Engineer: The binder covers an exposed strand edge and the neighboring helices and loops of ribosomal RNA large subunit methyltransferase H from Veillonella.

The target sequence is MKFSIYCIGKLKEPYLREGVAEFVKRLQPYGGVTITELPESKLGDKPSPSDKQKALYDEGQRLLKYCNPQAFVVLLDVYGKQMSSEELAKRISELEVQGHSEMIFFIGGAFGVSEELRQRAQWKLSISPMTFTHQMVRLVLVEQLYRACKINRNEPYHW

The starting 94-residue minibinder is GDDGDFEILLRPRFDDEDGSYRLNFRIRRDDGELTPEDIERIERAAERFARENGISSRNPIIIFDDDDDDDEFDFEVLIFPSDDEAARIRRLRQ

This is the structural model for those sequences.
Amino acid sequence: MKFSIYCIGKLKEPYLREGVAEFVKRLQPYGGVTITELPESKLGDKPSPSDKQKALYDEGQRLLKYCNPQAFVVLLDVYGKQMSSEELAKRISELEVQGHSEMIFFIGGAFGVSEELRQRAQWKLSISPMTFTHQMVRLVLVEQLYRACKINRNEPYHW
Amino acid sequence: GDDGDFEILLRPRFDDEDGSYRLNFRIRRDDGELTPEDIERIERAAERFARENGISSRNPIIIFDDDDDDDEFDFEVLIFPSDDEAARIRRLRQ
């Protein structure tokens, strides 16, 4: 399974970039992961609620352009379904058996996720009911994808 | 030519701090919108560079550059050699 991650905004902390890079390297033997960080909406110093809503919509529309019909689309969404690492691994394996060769993961920006993108996603995944920054979600996601690969191959990493 | 809205700024450099090779690309769009095809072009260019330089990784990190205003989008692409490949690259730079 090849993984593609599309996200709004770039990582601003070196420790996050280093952590994400480590799991990108580790995923290479298992089909790999490509990460594309797209531009954030530019807002002034004190954006109005209307400005924030437009930025959210525009970011969602940019992400929707990458909804390839042949790929399985997952949205990272705090209101989505939570699952264990074992459940995630099982779902990935089932998608491979069904003939999917690519999964696309979308991570919205600082303003969250548009309703249009939420409705379009084939699967909505919640990492936690707690709120994380979209940058932290990136790190957690790549680690969990690596963990899923280790589980599916019965290799040491997951206890 | 056919790639008038897609410019490849190939100034590859190896970053000793994170062990990545860094490439730079520019995309021009009159409507200010990136397309999936633009990202695919960047991915193919990165893959070709990796192949030509003995780097086994095919999965880059593609990062937009903050100075991509108006109808220009500049991207930095990180390619991650293996530890052995990185050691080879460091020796060749000396």

How do they meet?

Analyst: Every structure and outcome here is computed, so each statement about binding is a prediction rather than a measurement. The binder's fourth strand, including P60 to F64, pairs with the target strand at I35 and E37. On one side, binder P36 and I39 rest against target Y66. On the other, binder F80 lies against the target helix at A21 and K25.

Engineer: Is binding lower or higher after L34Y/E43Y?

Analyst: Much lower, by prediction. Binder L34 only grazes target K65 and Y66, and binder E43 grazes target T34. With both tyrosines, no reliable pose emerges. The rings may be too bulky, but either substitution could be responsible.

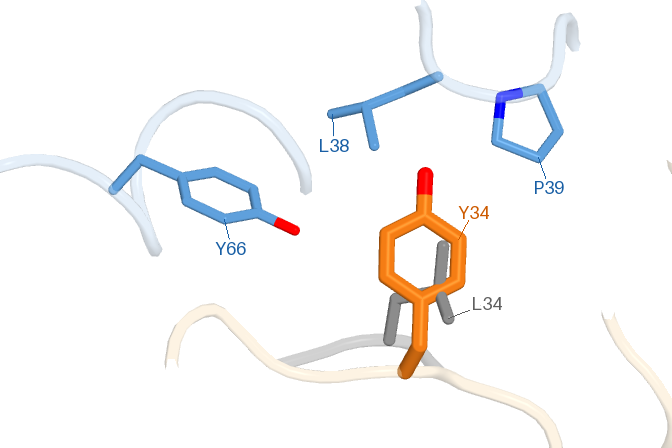
L34Y laid onto the earlier pose near target L38, P39 and Y66, with the old side chain gray, the new one orange and target residues blue. In every panel, a dashed line is a polar contact in that particular model; the text goes by what most predictions agree on, which may be fewer bonds.

Engineer: Does F64L make this a better binder?

Analyst: Yes, it is predicted to. Leucine keeps phenylalanine's backbone pairing with target E37 and its contact with L38 and P39, while binder D65 gains a salt bridge to target K10. A smaller hydrophobic side chain may let this end of the strand settle more comfortably. This design becomes the baseline.

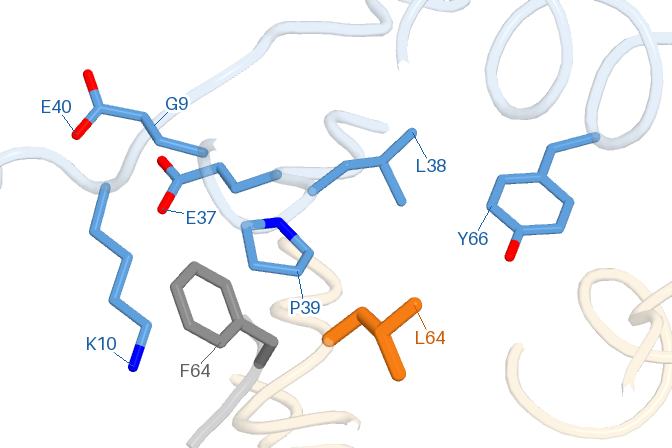
F64L among target K10, E37, L38 and P39.

Engineer: Should E43L/S56P go into affinity maturation?

Analyst: No, it is expected to undermine binding badly. In the baseline, binder E43 rests against target T34 and binder S56 brushes target Q28. The variant has no dependable placement. Proline may restrict the loop, or the helix position may need a polar residue, but this pair cannot tell us which.

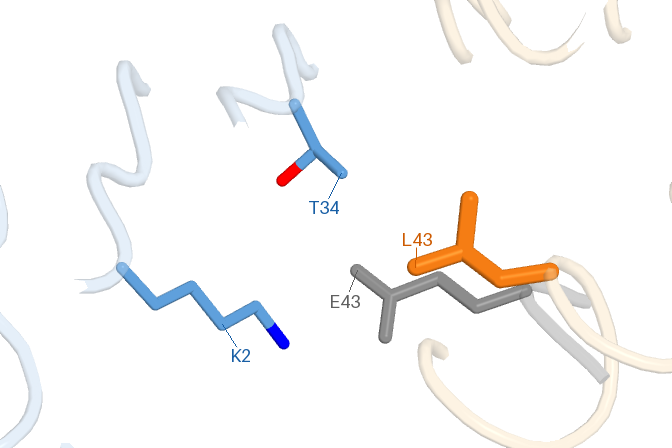
E43L beside target K2 and T34.

Engineer: With L64P, would the complex be more or less stable?

Analyst: Far less stable in the model, which finds no convincing pose. Binder L64 pairs with the backbone of target E37. Proline lacks an amide hydrogen and fits poorly into a regular strand, so it probably disrupts that pairing.

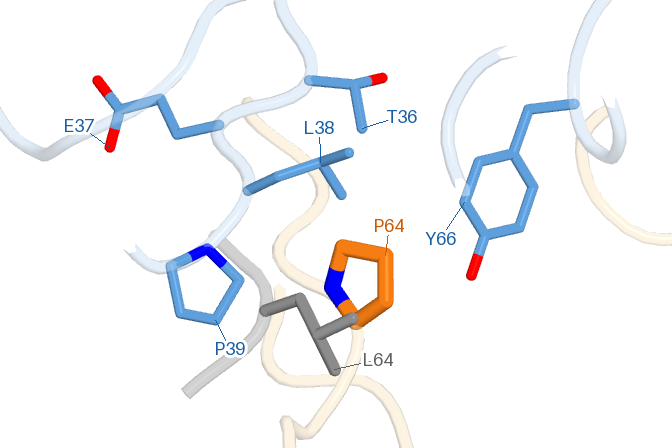
L64P alongside target T36, E37, L38 and P39.

Engineer: What happens to affinity with L34I/I63Y?

Analyst: Predicted affinity rises, and the pose shifts. Binder residue 34 goes from grazing target K65 and Y66 to sitting against P39. Binder I63 touches target K10 and E37, whereas tyrosine lies against R17 and E37 and hydrogen-bonds to the R17 backbone. Its length and hydroxyl plausibly suit this partly polar site.

Binder I39 also gains contact with target L38, although the salt bridge from binder E33 to target K65 and the hydrogen bond from binder S57 to target Q28 disappear. Neither substitution can take sole credit, and both enter the baseline.

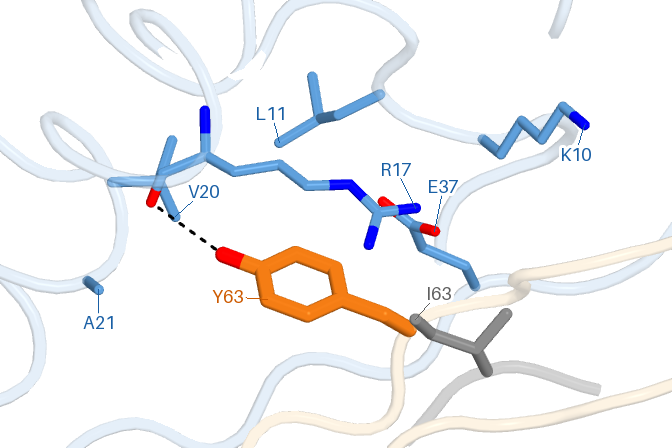
I63Y amid target K10, L11, R17 and E37.

Engineer: Does D67K/F80E leave binding lower or higher?

Analyst: Much lower in the prediction, with no trustworthy pose. Binder D67 forms salt bridges with target K10 and K42, so lysine would bring positive charge toward both. Binder F80 covers target A21, V24 and K25, a largely nonpolar patch that glutamate would cover poorly. Either loss could explain the result.

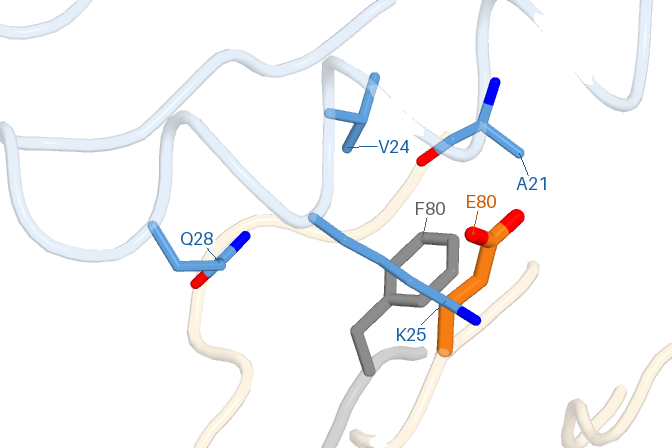
F80E facing target A21, V24, K25 and Q28.

Engineer: Is the binder any better with L64Q?

Analyst: No, it is predicted to be far worse. In the baseline, binder L64 contacts target K10 and P39. Glutamine still pairs with the E37 backbone and touches L38 and P39, but the pose shifts, and binder I34 loses target P39 despite new contacts elsewhere. I infer that this site prefers a hydrophobic side chain even when backbone pairing survives.

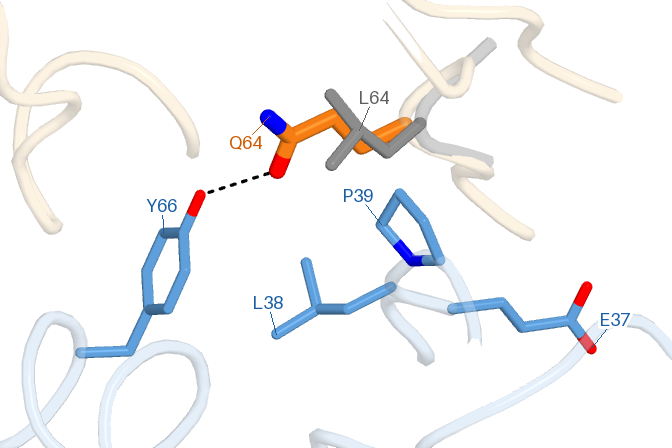
L64Q near target E37, L38 and P39, with the old binder laid onto the new pose.

Engineer: Does E33D/N59V belong in the maturation round?

Analyst: No, it looks very damaging to predicted binding. Binder E33 now forms a salt bridge with target R62, and binder N59 nestles against target G32 and V33. The variant cannot be placed with confidence. Aspartate shortens the reach, and branched, nonpolar valine may not suit the loop, though their effects are inseparable here.

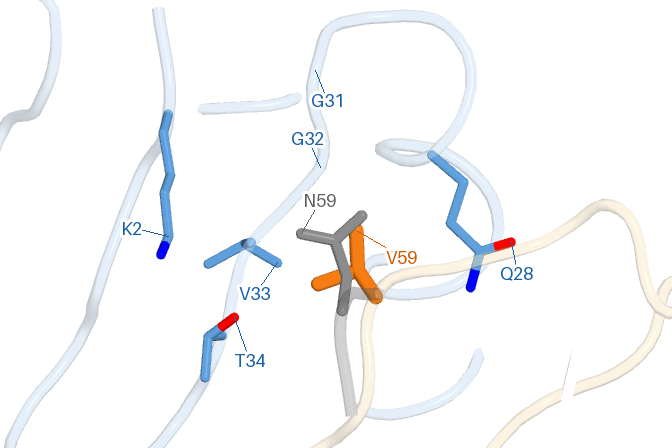
N59V beside target Q28, G32 and V33.

Engineer: Would N59L alone make the complex more or less stable?

Analyst: Much less stable, as modelled. Where asparagine touches target G32 and V33, leucine touches K2, G32 and T34, and neighboring binder P60 loses its backbone pairing with target I35. The hydrophobic side chain seems to find new contacts at the expense of strand pairing.

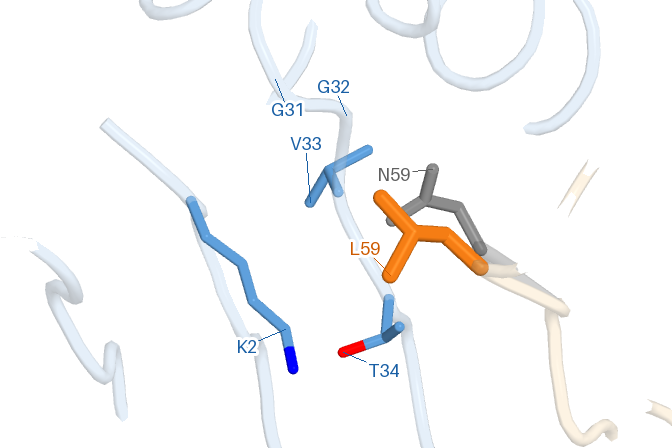
N59L near target K2, G32, V33 and T34.

Engineer: How does affinity respond to P36F/F80T?

Analyst: Computed affinity falls sharply. Binder P36 rests against target K65 and Y66, while phenylalanine bonds to the K65 backbone and spreads across Y66 to P69. But the pose shifts, and binder T80 only skims target K25 and Q28, giving up the ring's contact with A21 and V24. Gains on one flank may not repay losses on the other, though neither substitution is isolated.

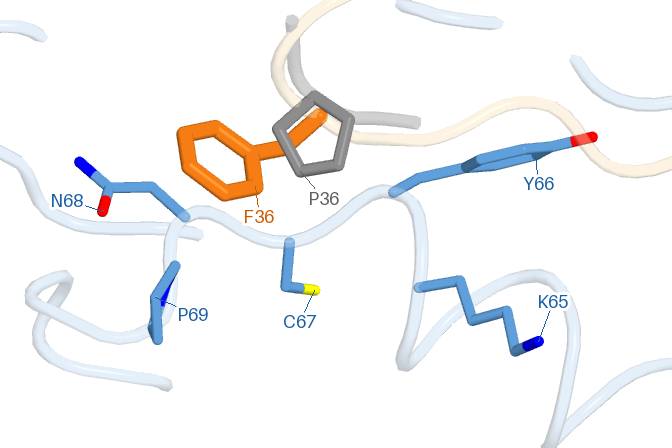
P36F near target K65, Y66 and P69, with the old binder laid onto the new pose.

Engineer: Is binding lower or higher with Y63L?

Analyst: The prediction is far lower, and no credible pose remains. Leucine cannot make tyrosine's side-chain hydrogen bond to the target R17 backbone or offer a ring to R17 and E37. This suggests tyrosine matters in the baseline. Earlier designs do dock with isoleucine there, so it is not an absolute requirement.

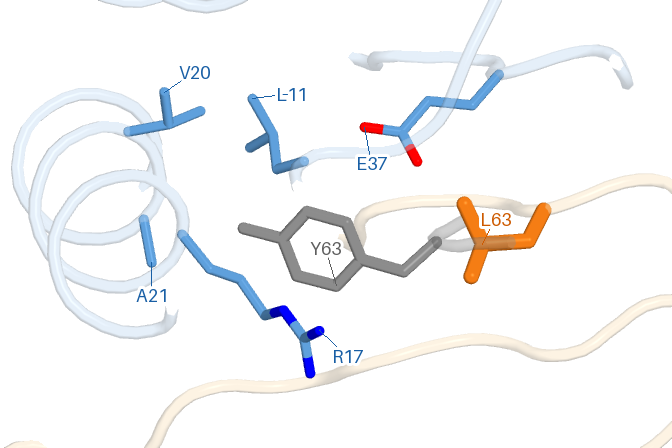
Y63L near target L11, R17 and E37.

Engineer: Does I39Q/S57E/Y63E/F80S make a better binder?

Analyst: No, a far worse one by prediction, with no reliable docking. Binder S57 has little contact to lose, but the others have plenty: I39 against target T36, L38 and Y66, Y63 against R17 and E37, and F80 against the target helix. Polar replacements probably sacrifice that packing, and binder E63 may repel target E37. The blame cannot be divided.

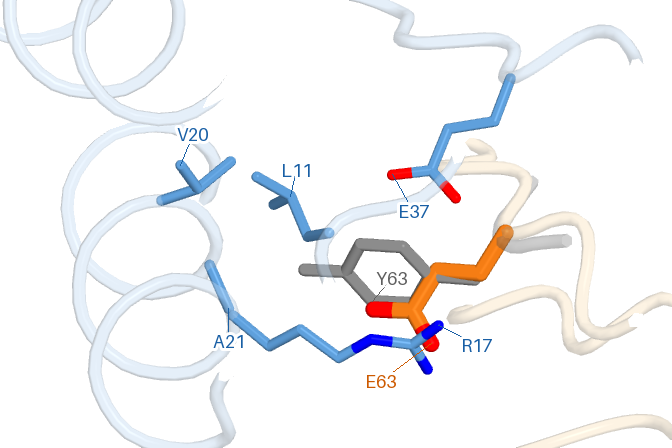
Y63E laid onto the earlier pose near target R17 and E37.

Engineer: Should E33Y/L64K/D70Q/E76D go into maturation?

Analyst: No, it is predicted to weaken binding greatly. Binder Y33 still touches target R62 but cannot keep the salt bridge. Binder K64 retains its backbone bond to target E37 but loses leucine's contact with K10 and P39. Binder residue 70 stays marginal, and residue 76 loses its faint contact with target R17.

The pairing of binder P60 with target I35 also goes, as does the salt bridge from binder D67 to target K10. This fits a hydrophobic preference at binder position 64 without proving it.

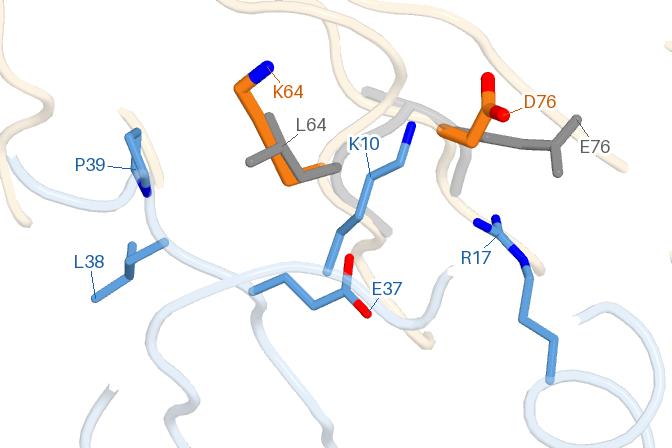
L64K and E76D near target K10, R17, E37 and P39.

Engineer: Would the complex be more or less stable with N59S/P60L?

Analyst: More stable, according to the model. Asparagine at binder position 59 simply rests against target G32 and V33, whereas serine hydrogen-bonds to the backbones of V24 and V33, and its own backbone bonds to Q28. Binder L60 keeps proline's pairing with target I35 and adds pairing with V33, as its amide hydrogen now allows. Binder S57 also regains its bond to target Q28.

A small polar residue followed by a non-proline seems to extend the shared sheet. The credit belongs to the pair, which joins the baseline.

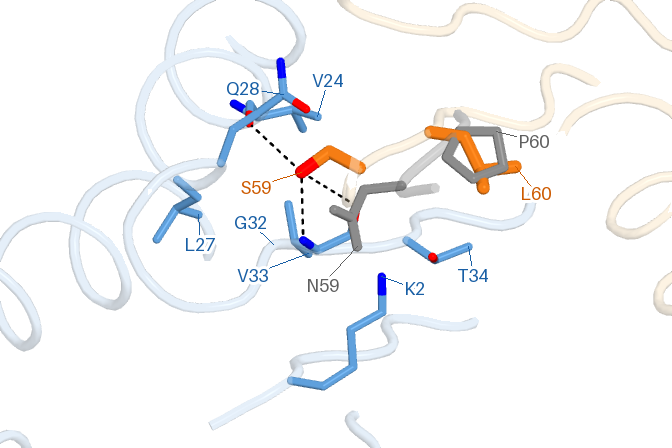
N59S and P60L beside target V24, Q28 and V33.

Engineer: What does S57A do to affinity?

Analyst: Predicted affinity holds about steady. Alanine gives up serine's hydrogen bond to target Q28, while binder R58 gains contact with that residue. The bond appears dispensable, perhaps because water competes for it. The baseline keeps serine.

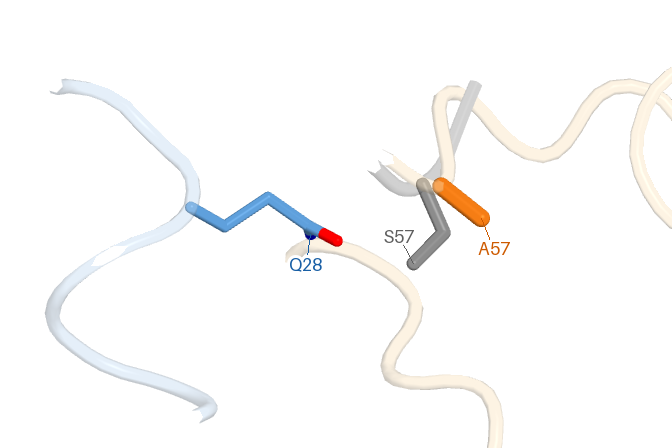
S57A next to target Q28.

Engineer: Is binding lower or higher after S20L/E47R/D65L/F75Y?

Analyst: Higher, by prediction. Binder R47 hydrogen-bonds to target T34, where glutamate has no steady contact. Binder Y75 hydrogen-bonds to the backbone of target E37, which phenylalanine only brushes. Binder residue 20 has no steady target contact either way, and residue 65 still just grazes target K10 and R17, so contacts explain no role for those two. The new bonds plausibly help, but none of the substitutions is isolated, and all four are kept.

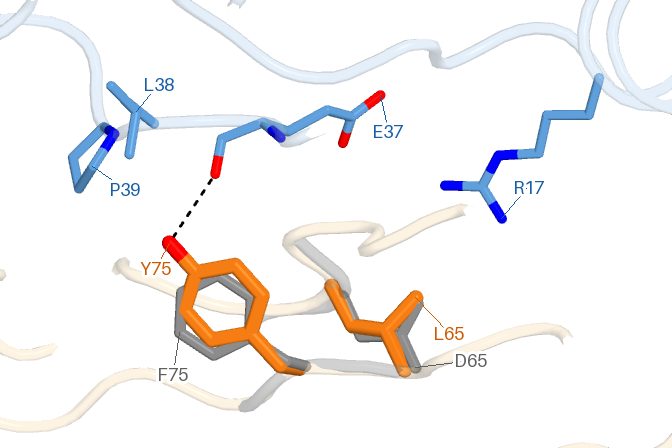
F75Y and D65L near target R17, E37, L38 and P39.

Engineer: Which design is best overall?

Analyst: That last one, carrying S20L/L34I/E47R/N59S/P60L/I63Y/L64/D65L/F75Y, where L64 replaces the starting F64. It has a confidently modelled interface and is predicted to bind far better than the start.

Its sequence is GDDGDFEILLRPRFDDEDGLYRLNFRIRRDDGEITPEDIERIERAARRFARENGISSRSLIIYLLDDDDDDEFDYEVLIFPSDDEAARIRRLRQ

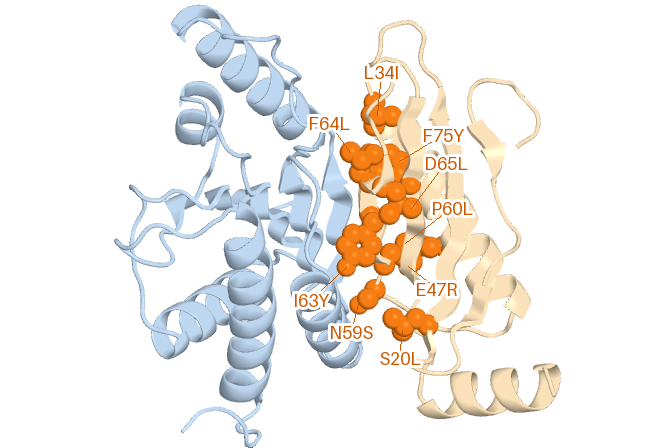
The final complex, with the target pale blue, the binder pale orange and side chains that differ from the start as orange spheres.

Engineer: So what does this target want from a binder?

Analyst: The predictions favor a strand whose positions 60, 62 and 64 pair with target V33, I35 and E37. Along that binder strand and its approach, they favor small, polar serine at 59 together with leucine at 60, tyrosine at 63 and leucine at 64.

The supporting evidence comes from combined substitutions. It favors hydrophobic binder residues at 34 and 39 against target P39, L38 and Y66, phenylalanine at 80 against A21 and V24, and an acid at 67 near K10. Hydrogen-bond donors at binder 47 and 75 may add to that, while 57 tolerates alanine.

On the binder, the predictions argue against proline or polar side chains at 64, leucine or valine at 59, and losing the rings at 63 and 80. Extra contacts seem to count for little when they cost strand pairing or coverage of the target helix.